Biochemist: The target is an RNA 2',3'-cyclic phosphodiesterase from an Acholeplasmataceae bacterium, and the binder is a 79-residue minibinder.

Target sequence: MRIFIGIKPEDCLKEILEIQESFRSLSLPGNYTFPDNIHMTLLFLGELDEAAVSAVKVALRQIEYPRFDIHINKLKNLRDMIVLEAAREPELMELQEKVRLAVAGRDIRTDDRPFYPHITLIRQCNHRTDEPVRLKTMVREVILFSSERINNRLTYVPLFQNPFRGKDA

Starting binder: MELDDFEFDPKKTIAENKAILFDFLMEYAAENGFDLEEVEKFYDELAEEAQDWLDLGAGYDMISKNIRKRMKKFFEARQ

Structure prediction before any mutation:
Amino acid sequence: MRIFIGIKPEDCLKEILEIQESFRSLSLPGNYTFPDNIHMTLLFLGELDEAAVSAVKVALRQIEYPRFDIHINKLKNLRDMIVLEAAREPELMELQEKVRLAVAGRDIRTDDRPFYPHITLIRQCNHRTDEPVRLKTMVREVILFSSERINNRLTYVPLFQNPFRGKDA
Amino acid sequence: MELDDFEFDPKKTIAENKAILFDFLMEYAAENGFDLEEVEKFYDELAEEAQDWLDLGAGYDMISKNIRKRMKKFFEARQ
Repeated sequence: MRIFIGIKPEDCLKEILEIQESFRSLSLPGNYTFPDNIHMTLLFLGELDEAAVSAVKVALRQIEYPRFDIHINKLKNLRDMIVLEAAREPELMELQEKVRLAVAGRDIRTDDRPFYPHITLIRQCNHRTDEPVRLKTMVREVILFSSERINNRLTYVPLFQNPFRGKDA
Repeated sequence: MELDDFEFDPKKTIAENKAILFDFLMEYAAENGFDLEEVEKFYDELAEEAQDWLDLGAGYDMISKNIRKRMKKFFEARQ
């Protein structure tokens, strides 16, 4: 199974799709991310068997983390993609590292490259953009996904969700 | 030519590396007597997968390792 761990920008999805639609309205070519696939990857794990997937679920279940806000500040290119770049909030960077270490503790190979928090809107697009945006969303859970093709459509299927505590009032 | 020799060049774009993968697969198939039409279909799958992995944040080394594994499985099944 092709496996990754990520979060969804629940509170600003409508605004994200409006930004994406503005490019579609200009008839710009590319592979536009389906609404259900809009996400931020925290950790890509590659092809894992069932035993490794079960180990990842155990690792994720052990993570305890409060809900926190992230800010999305820029619309820009990343290679041949158009992406939304998120600020490197301390909580987001810490969560990503906790996830990476928890999975690595299960003897599953993880990626050491620096975490670059972003949400992909369009792939295979050479249109140049570099614009400020101002979006905000609360991170309420971390999700384990499989990346599958269902009816020839790329689909990110949630396999496990670890909900975070509400901010302690 | 060995399947373990294949690796994406980090100095090249994904499109350039896919073209290199195509040439590698077709040469390997011709040298070893595999069905070229069948290998072309396999290339289409690998190229799509490589793009999907890159889009999910995989590095070229991780993608290359998966490609080598997939090629070994594909050709071993057809011996």

What is the site like?

Structural biologist: It is mostly strands, with some loops. The target offers aromatic side chains, Phe4, Phe44 and Tyr156, among several arginines, including Arg2, Arg123 and Arg149. The binder meets them mainly with its second helix. Every structure and effect on binding here is computed by a model, not measured.

Biochemist: What does Trp53Met/Leu56Trp do in that second helix?

Structural biologist: Predicted affinity is much lower. Trp53 originally lies against the target's Arg2, Phe44, Gly46 and Glu47, and Leu56 against its Phe4, Phe44 and Tyr156. The variant cannot be placed reliably. Losing a ring at 53 or adding bulk at 56 could each be responsible.

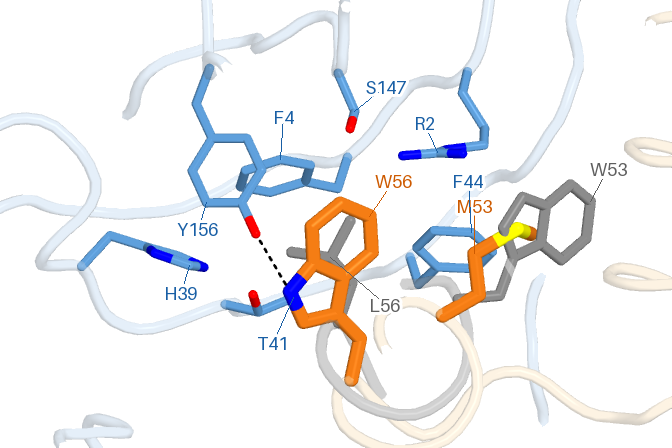
Trp53Met/Leu56Trp near target Arg2, Phe4 and Phe44, with old side chains gray, new ones orange and target residues blue. Throughout, dashed lines are the polar contacts of just the one model drawn; some don't hold up in repeat predictions, and the text doesn't count them.

Biochemist: And Asp52Tyr, in the same helix?

Structural biologist: Computed binding goes down sharply, and no trustworthy pose emerges. Asp52 forms salt bridges with the target's Arg2 and Arg149, which a bulky, neutral tyrosine presumably cannot replace.

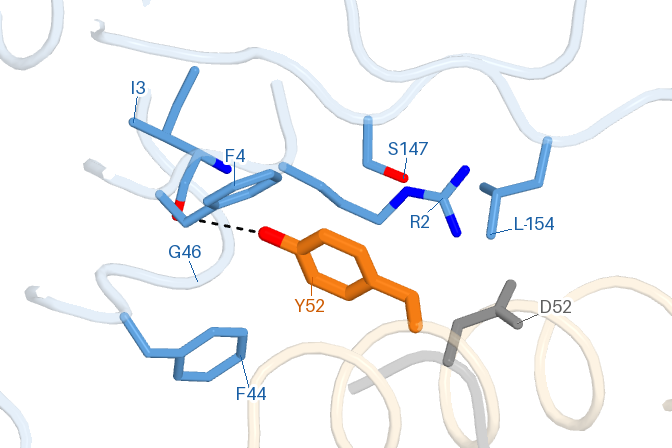
Asp52Tyr with target Arg2, Phe4, Ser147 and Leu154.

Biochemist: What if its neighbor changes too, in Gln51Asn/Asp52Tyr?

Structural biologist: The pair is predicted to destabilize the complex severely, again leaving the pose uncertain. Gln51 only grazes the target's Gln124 at this stage, and shortening it does not make up for the tyrosine.

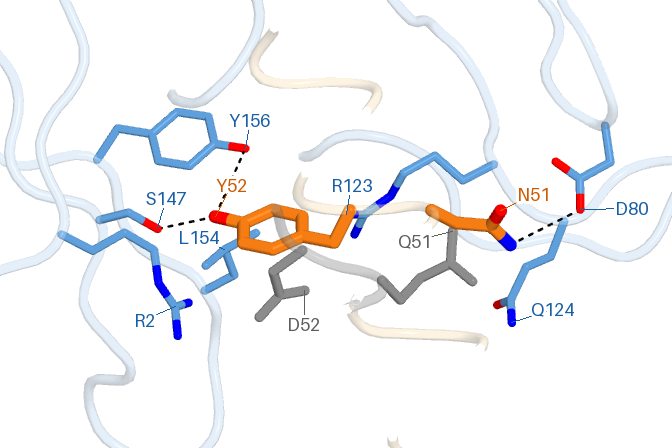
Gln51Asn/Asp52Tyr with target Arg2, Arg123 and Gln124.

Biochemist: How about Glu49Asn/Leu54Arg, also in the second helix?

Structural biologist: Predicted affinity is lower, with no dependable placement. Glu49 pairs with the target's Arg2, and Leu54 brushes its Arg79. The variant removes that ion pair and may put a positive charge beside Arg79, but the effects cannot be separated.

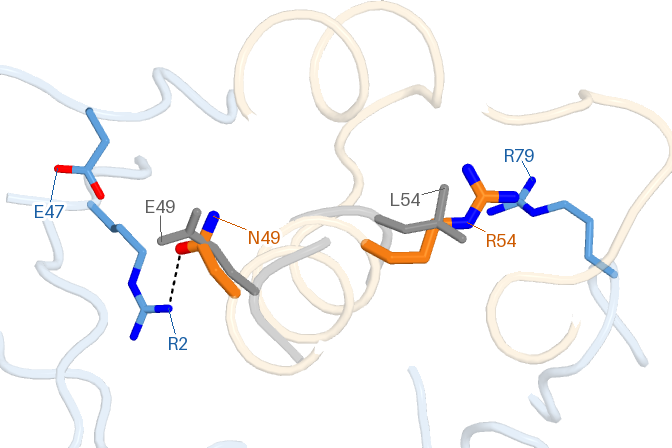
Glu49Asn/Leu54Arg with target Arg2, Glu47 and Arg79.

Biochemist: And a charge reversal alone, Glu49Arg?

Structural biologist: Computed binding goes down, and the pose is unresolved. Glu49 sits near the target's like-charged Glu47, so arginine might seem attractive. However, it trades attraction to Arg2 for possible repulsion, which apparently matters more.

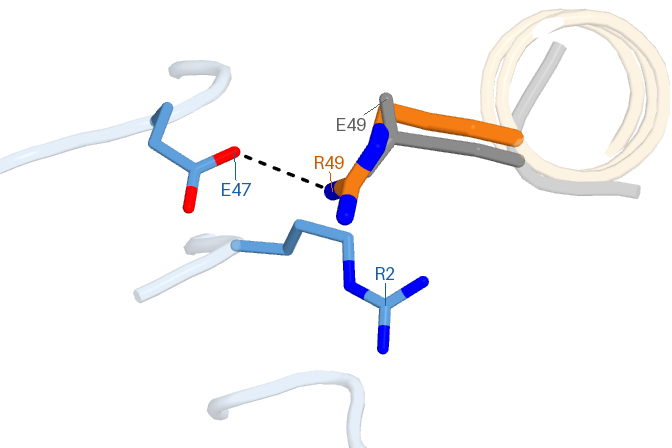
Glu49Arg with target Arg2 and Glu47.

Biochemist: What happens with Asp52Asn/Leu56Val?

Structural biologist: Predicted affinity is far lower, and the binder has no reliable position. Asparagine keeps the shape of Asp52 without the charge for its salt bridges, while valine branches near the backbone and suits helices less than leucine. Losing the charge would fit the Asp52Tyr results, though valine may contribute.

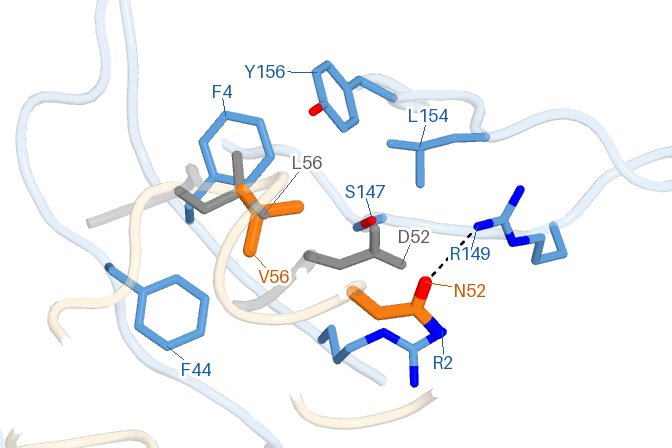
Asp52Asn/Leu56Val with target Arg2, Phe4, Phe44 and Arg149.

Biochemist: What about Trp53Tyr?

Structural biologist: It is predicted to stabilize the complex. Tyrosine gives up tryptophan's contact with the target's Gly46, but still rests against Arg2, Phe44 and Glu47 and adds a hydrogen bond to Glu47. A ring with a polar tip seems to suit this partly aromatic, partly charged patch. This variant replaces the starting binder as the working design.

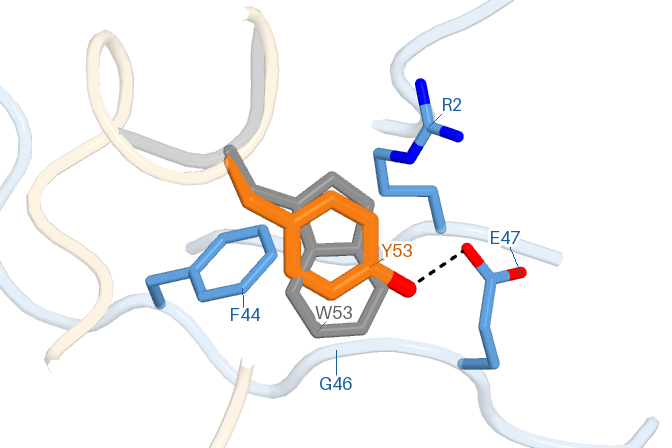
Trp53Tyr with target Arg2, Phe44, Gly46 and Glu47.

Biochemist: On that background, what does Asn66Asp do in the third helix?

Structural biologist: Computed binding goes down steeply, with no convincing pose. Asn66 makes only glancing contact with the target's Glu47, but aspartate would bring a negative charge near that carboxylate, so repulsion is a plausible cause.

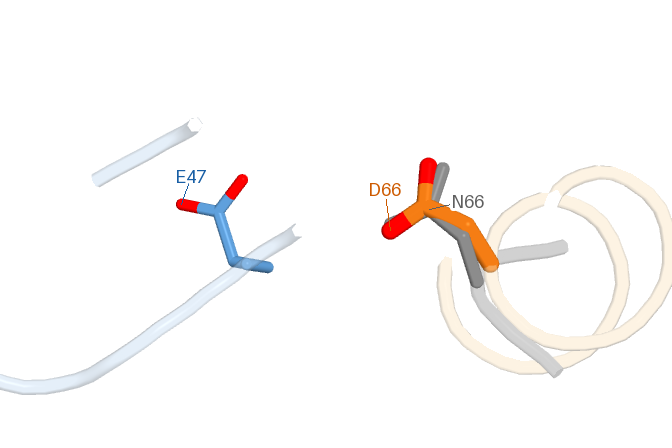
Asn66Asp with target Glu47.

Biochemist: And Ala15Asn, in the first helix?

Structural biologist: Predicted affinity is lower. Ala15 has no consistent contact, and asparagine just reaches the target's Asp80. Elsewhere, the binder's Asp52 gains contact with target Leu154, while Tyr53 loses its packing against target Glu47. These small shifts offer no clear explanation.

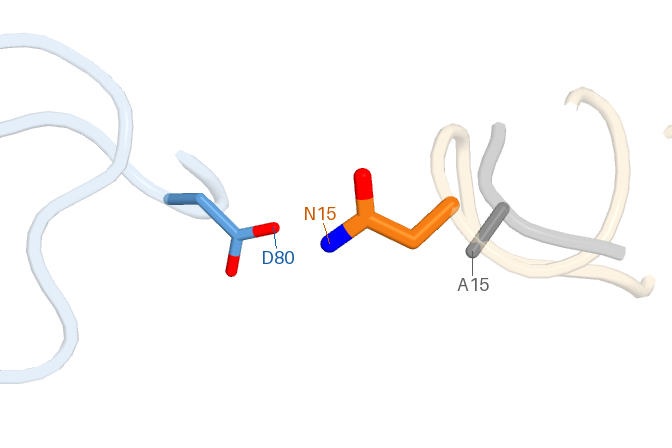
Ala15Asn with target Asp80.

Biochemist: How does Glu48Ala fare, in the second helix?

Structural biologist: It is predicted to destabilize the complex. Glu48 lies along the target's Arg149 and forms a salt bridge with it; alanine does neither. Tyr53 also loses its packing against target Glu47. The binder's Thr13 and Ile14 pick up contacts with target Asp80, apparently too little to compensate.

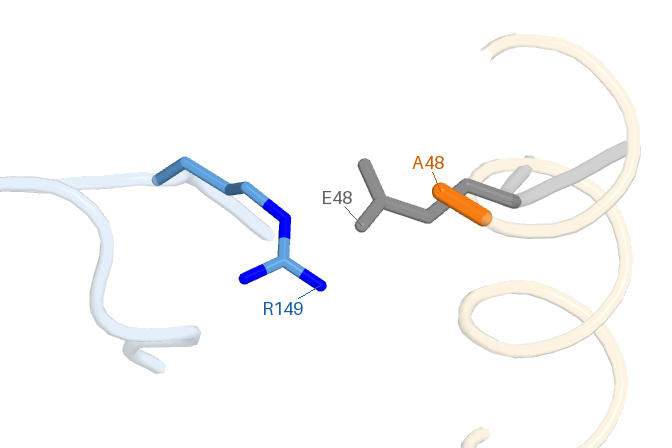
Glu48Ala with target Arg149.

Biochemist: What does Leu56Phe do?

Structural biologist: Computed binding goes down a long way, and the pose becomes uncertain. A ring might seem a natural partner for the target's Phe4, Phe44 and Tyr156, but the space leucine occupies probably cannot take more bulk. That would fit the variant carrying Leu56Trp too.

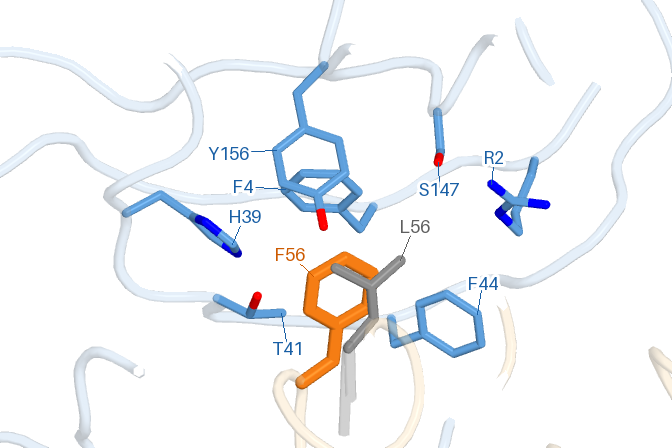
Leu56Phe with target Phe4, Phe44 and Tyr156.

Biochemist: And Tyr53Trp/Leu56Gln?

Structural biologist: Predicted affinity is lower. The restored tryptophan touches the target's Arg2 and Phe44 but loses the hold on Glu47. Gln56 keeps contact with target Phe4 and hydrogen-bonds to Thr41, but leaves Phe44 and Tyr156. The binder's Asp52 also loses its salt bridges, despite some new packing nearby. Since tryptophan already trails tyrosine at 53, glutamine's own effect is unclear.

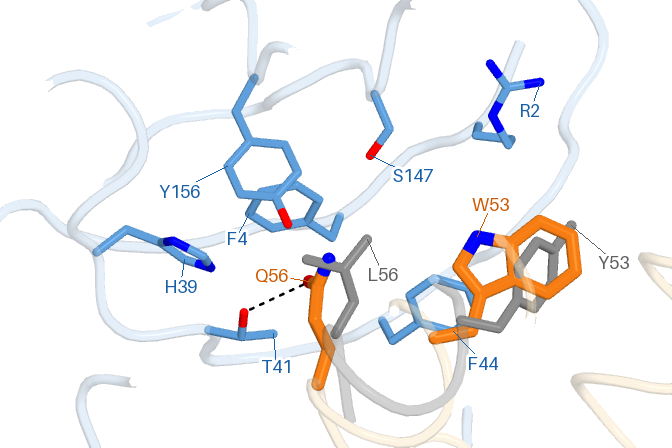
Tyr53Trp/Leu56Gln with target Arg2, Phe4, Thr41 and Phe44.

Biochemist: What about Lys69Tyr, in the third helix?

Structural biologist: Computed binding goes down. Neither side chain consistently touches the target. The binder's Tyr53 loses its packing against target Glu47, but the contacts do not show why.

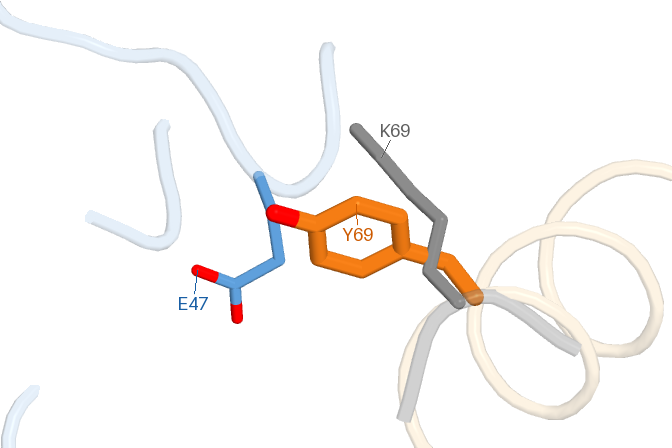
Lys69Tyr with target Glu47.

Biochemist: What comes of Ile14Tyr/Leu56Ala, in the first and second helices?

Structural biologist: Predicted affinity is much higher. Ala56 gives up contact with the target's Tyr156 but keeps Phe4 and Phe44, and its backbone hydrogen-bonds to Thr41. Where Ile14 had no lasting contact, Tyr14 leans on target Gln124 and makes a backbone hydrogen bond to Asp80. The binder's Thr13 and Ala15 also engage Asp80, and its Lys18 hydrogen-bonds to Gln124, although Asp52 lets go of target Arg2.

Alanine may let the second helix settle closer while tyrosine helps dock the first, but neither substitution is tested alone. Both join Tyr53 in the working design.

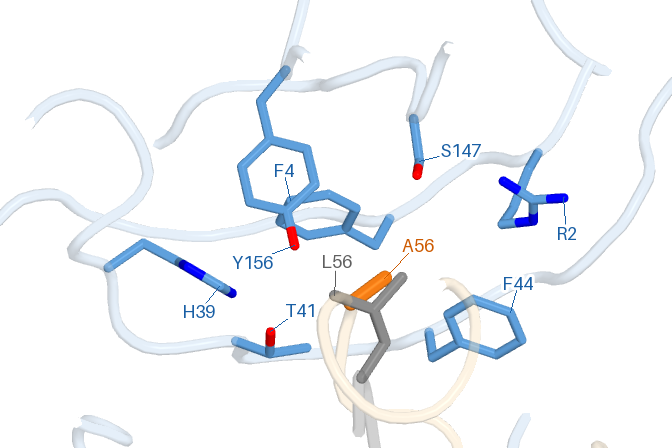
Leu56Ala with target Phe4, Thr41, Phe44 and Tyr156.

Biochemist: From there, what does Asp55Tyr do in the second helix?

Structural biologist: It is predicted to destabilize the complex. Tyrosine retains the backbone hydrogen bonds to the target's Arg123 and Tyr156 and the packing against Arg123 and Leu154. It even adds a hydrogen bond to target Asn31. But aspartate's salt bridge with Arg123 is gone, and that seems to outweigh the gains.

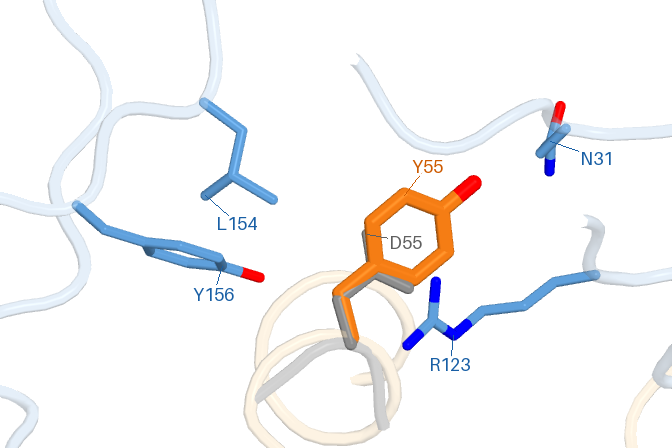
Asp55Tyr with target Asn31, Arg123, Leu154 and Tyr156.

Biochemist: And Lys18Ala, in the first helix?

Structural biologist: Computed binding goes down substantially. Alanine cannot make lysine's hydrogen bond to the target's Gln124, and the binder shifts. Its Asp52 swaps target Arg149 for Arg123 and Ser147, and its Tyr53 loses the hydrogen bond to target Glu47. Lys18 therefore seems to help hold the whole binder in register.

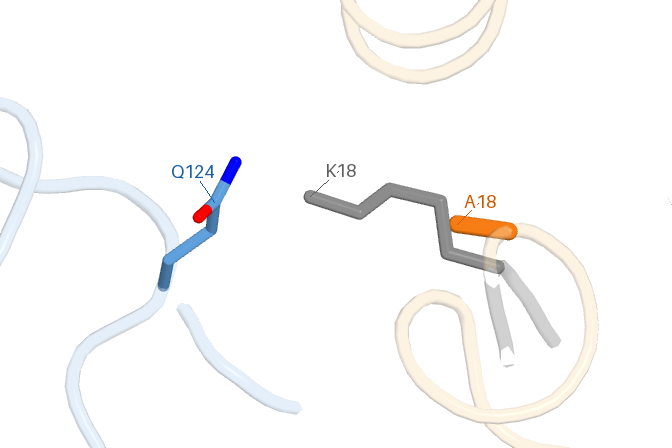
Lys18Ala with target Gln124.

Biochemist: What about Met62Leu/Lys65Gln, in the third helix?

Structural biologist: Predicted affinity is far lower. Met62 touches the target's Phe44 and Asp111, whereas leucine reaches only Phe44. Gln65 replaces lysine's like-charge approach to target Arg109 with a hydrogen bond, which looks favorable. Methionine's lost reach may be the cost, but the contacts do not account for so large a drop or assign it to either substitution.

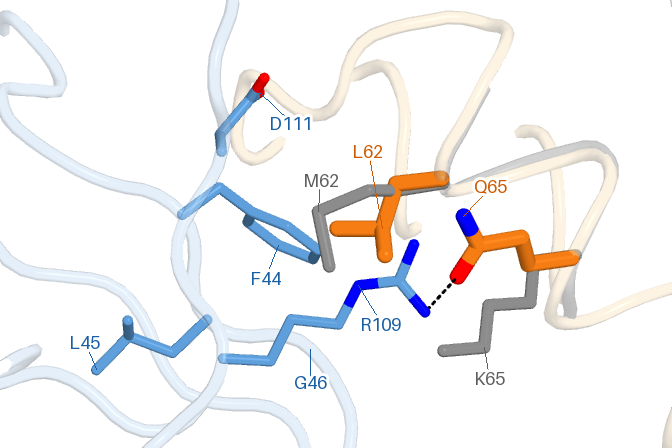
Met62Leu/Lys65Gln with target Phe44, Arg109 and Asp111.

Biochemist: Which design comes out best overall?

Structural biologist: The working design carrying Ile14Tyr/Trp53Tyr/Leu56Ala. Its predicted affinity is much higher than the starting binder's, and its interface is modelled with confidence.

Final binder: MELDDFEFDPKKTYAENKAILFDFLMEYAAENGFDLEEVEKFYDELAEEAQDYLDAGAGYDMISKNIRKRMKKFFEARQ

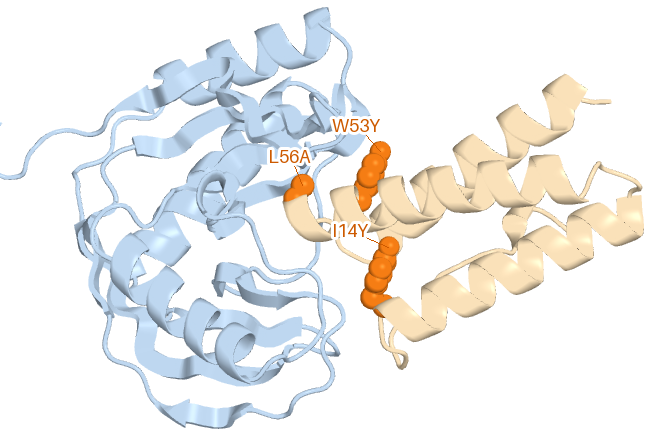
The whole final complex, with the target pale blue, the binder pale orange and the side chains that differ from the start as orange spheres.

Biochemist: So what does this target want from a binder?

Structural biologist: The predictions favor a second helix that presents acids to the target's arginines: Glu48 and Asp52 toward Arg149, and Asp55 toward Arg123. Between them, they favor tyrosine at 53, covering target Phe44 and hydrogen-bonding to Glu47. At 56, alanine fits against target Phe4 and Phe44, at least when accompanied by Tyr14. The first helix adds another anchor, with backbone hydrogen bonds to target Asp80 and with Tyr14 and Lys18 on Gln124.

They disfavor large rings at binder position 56, removing the acids at 48, 49, 52 or 55, shortening Lys18 to alanine, and placing an acid at 66 near target Glu47. Met62 and Lys65 are best kept, though they are only tested together. An extra hydrogen bond does not by itself raise predicted affinity here, especially when it costs a salt bridge that the best design retains.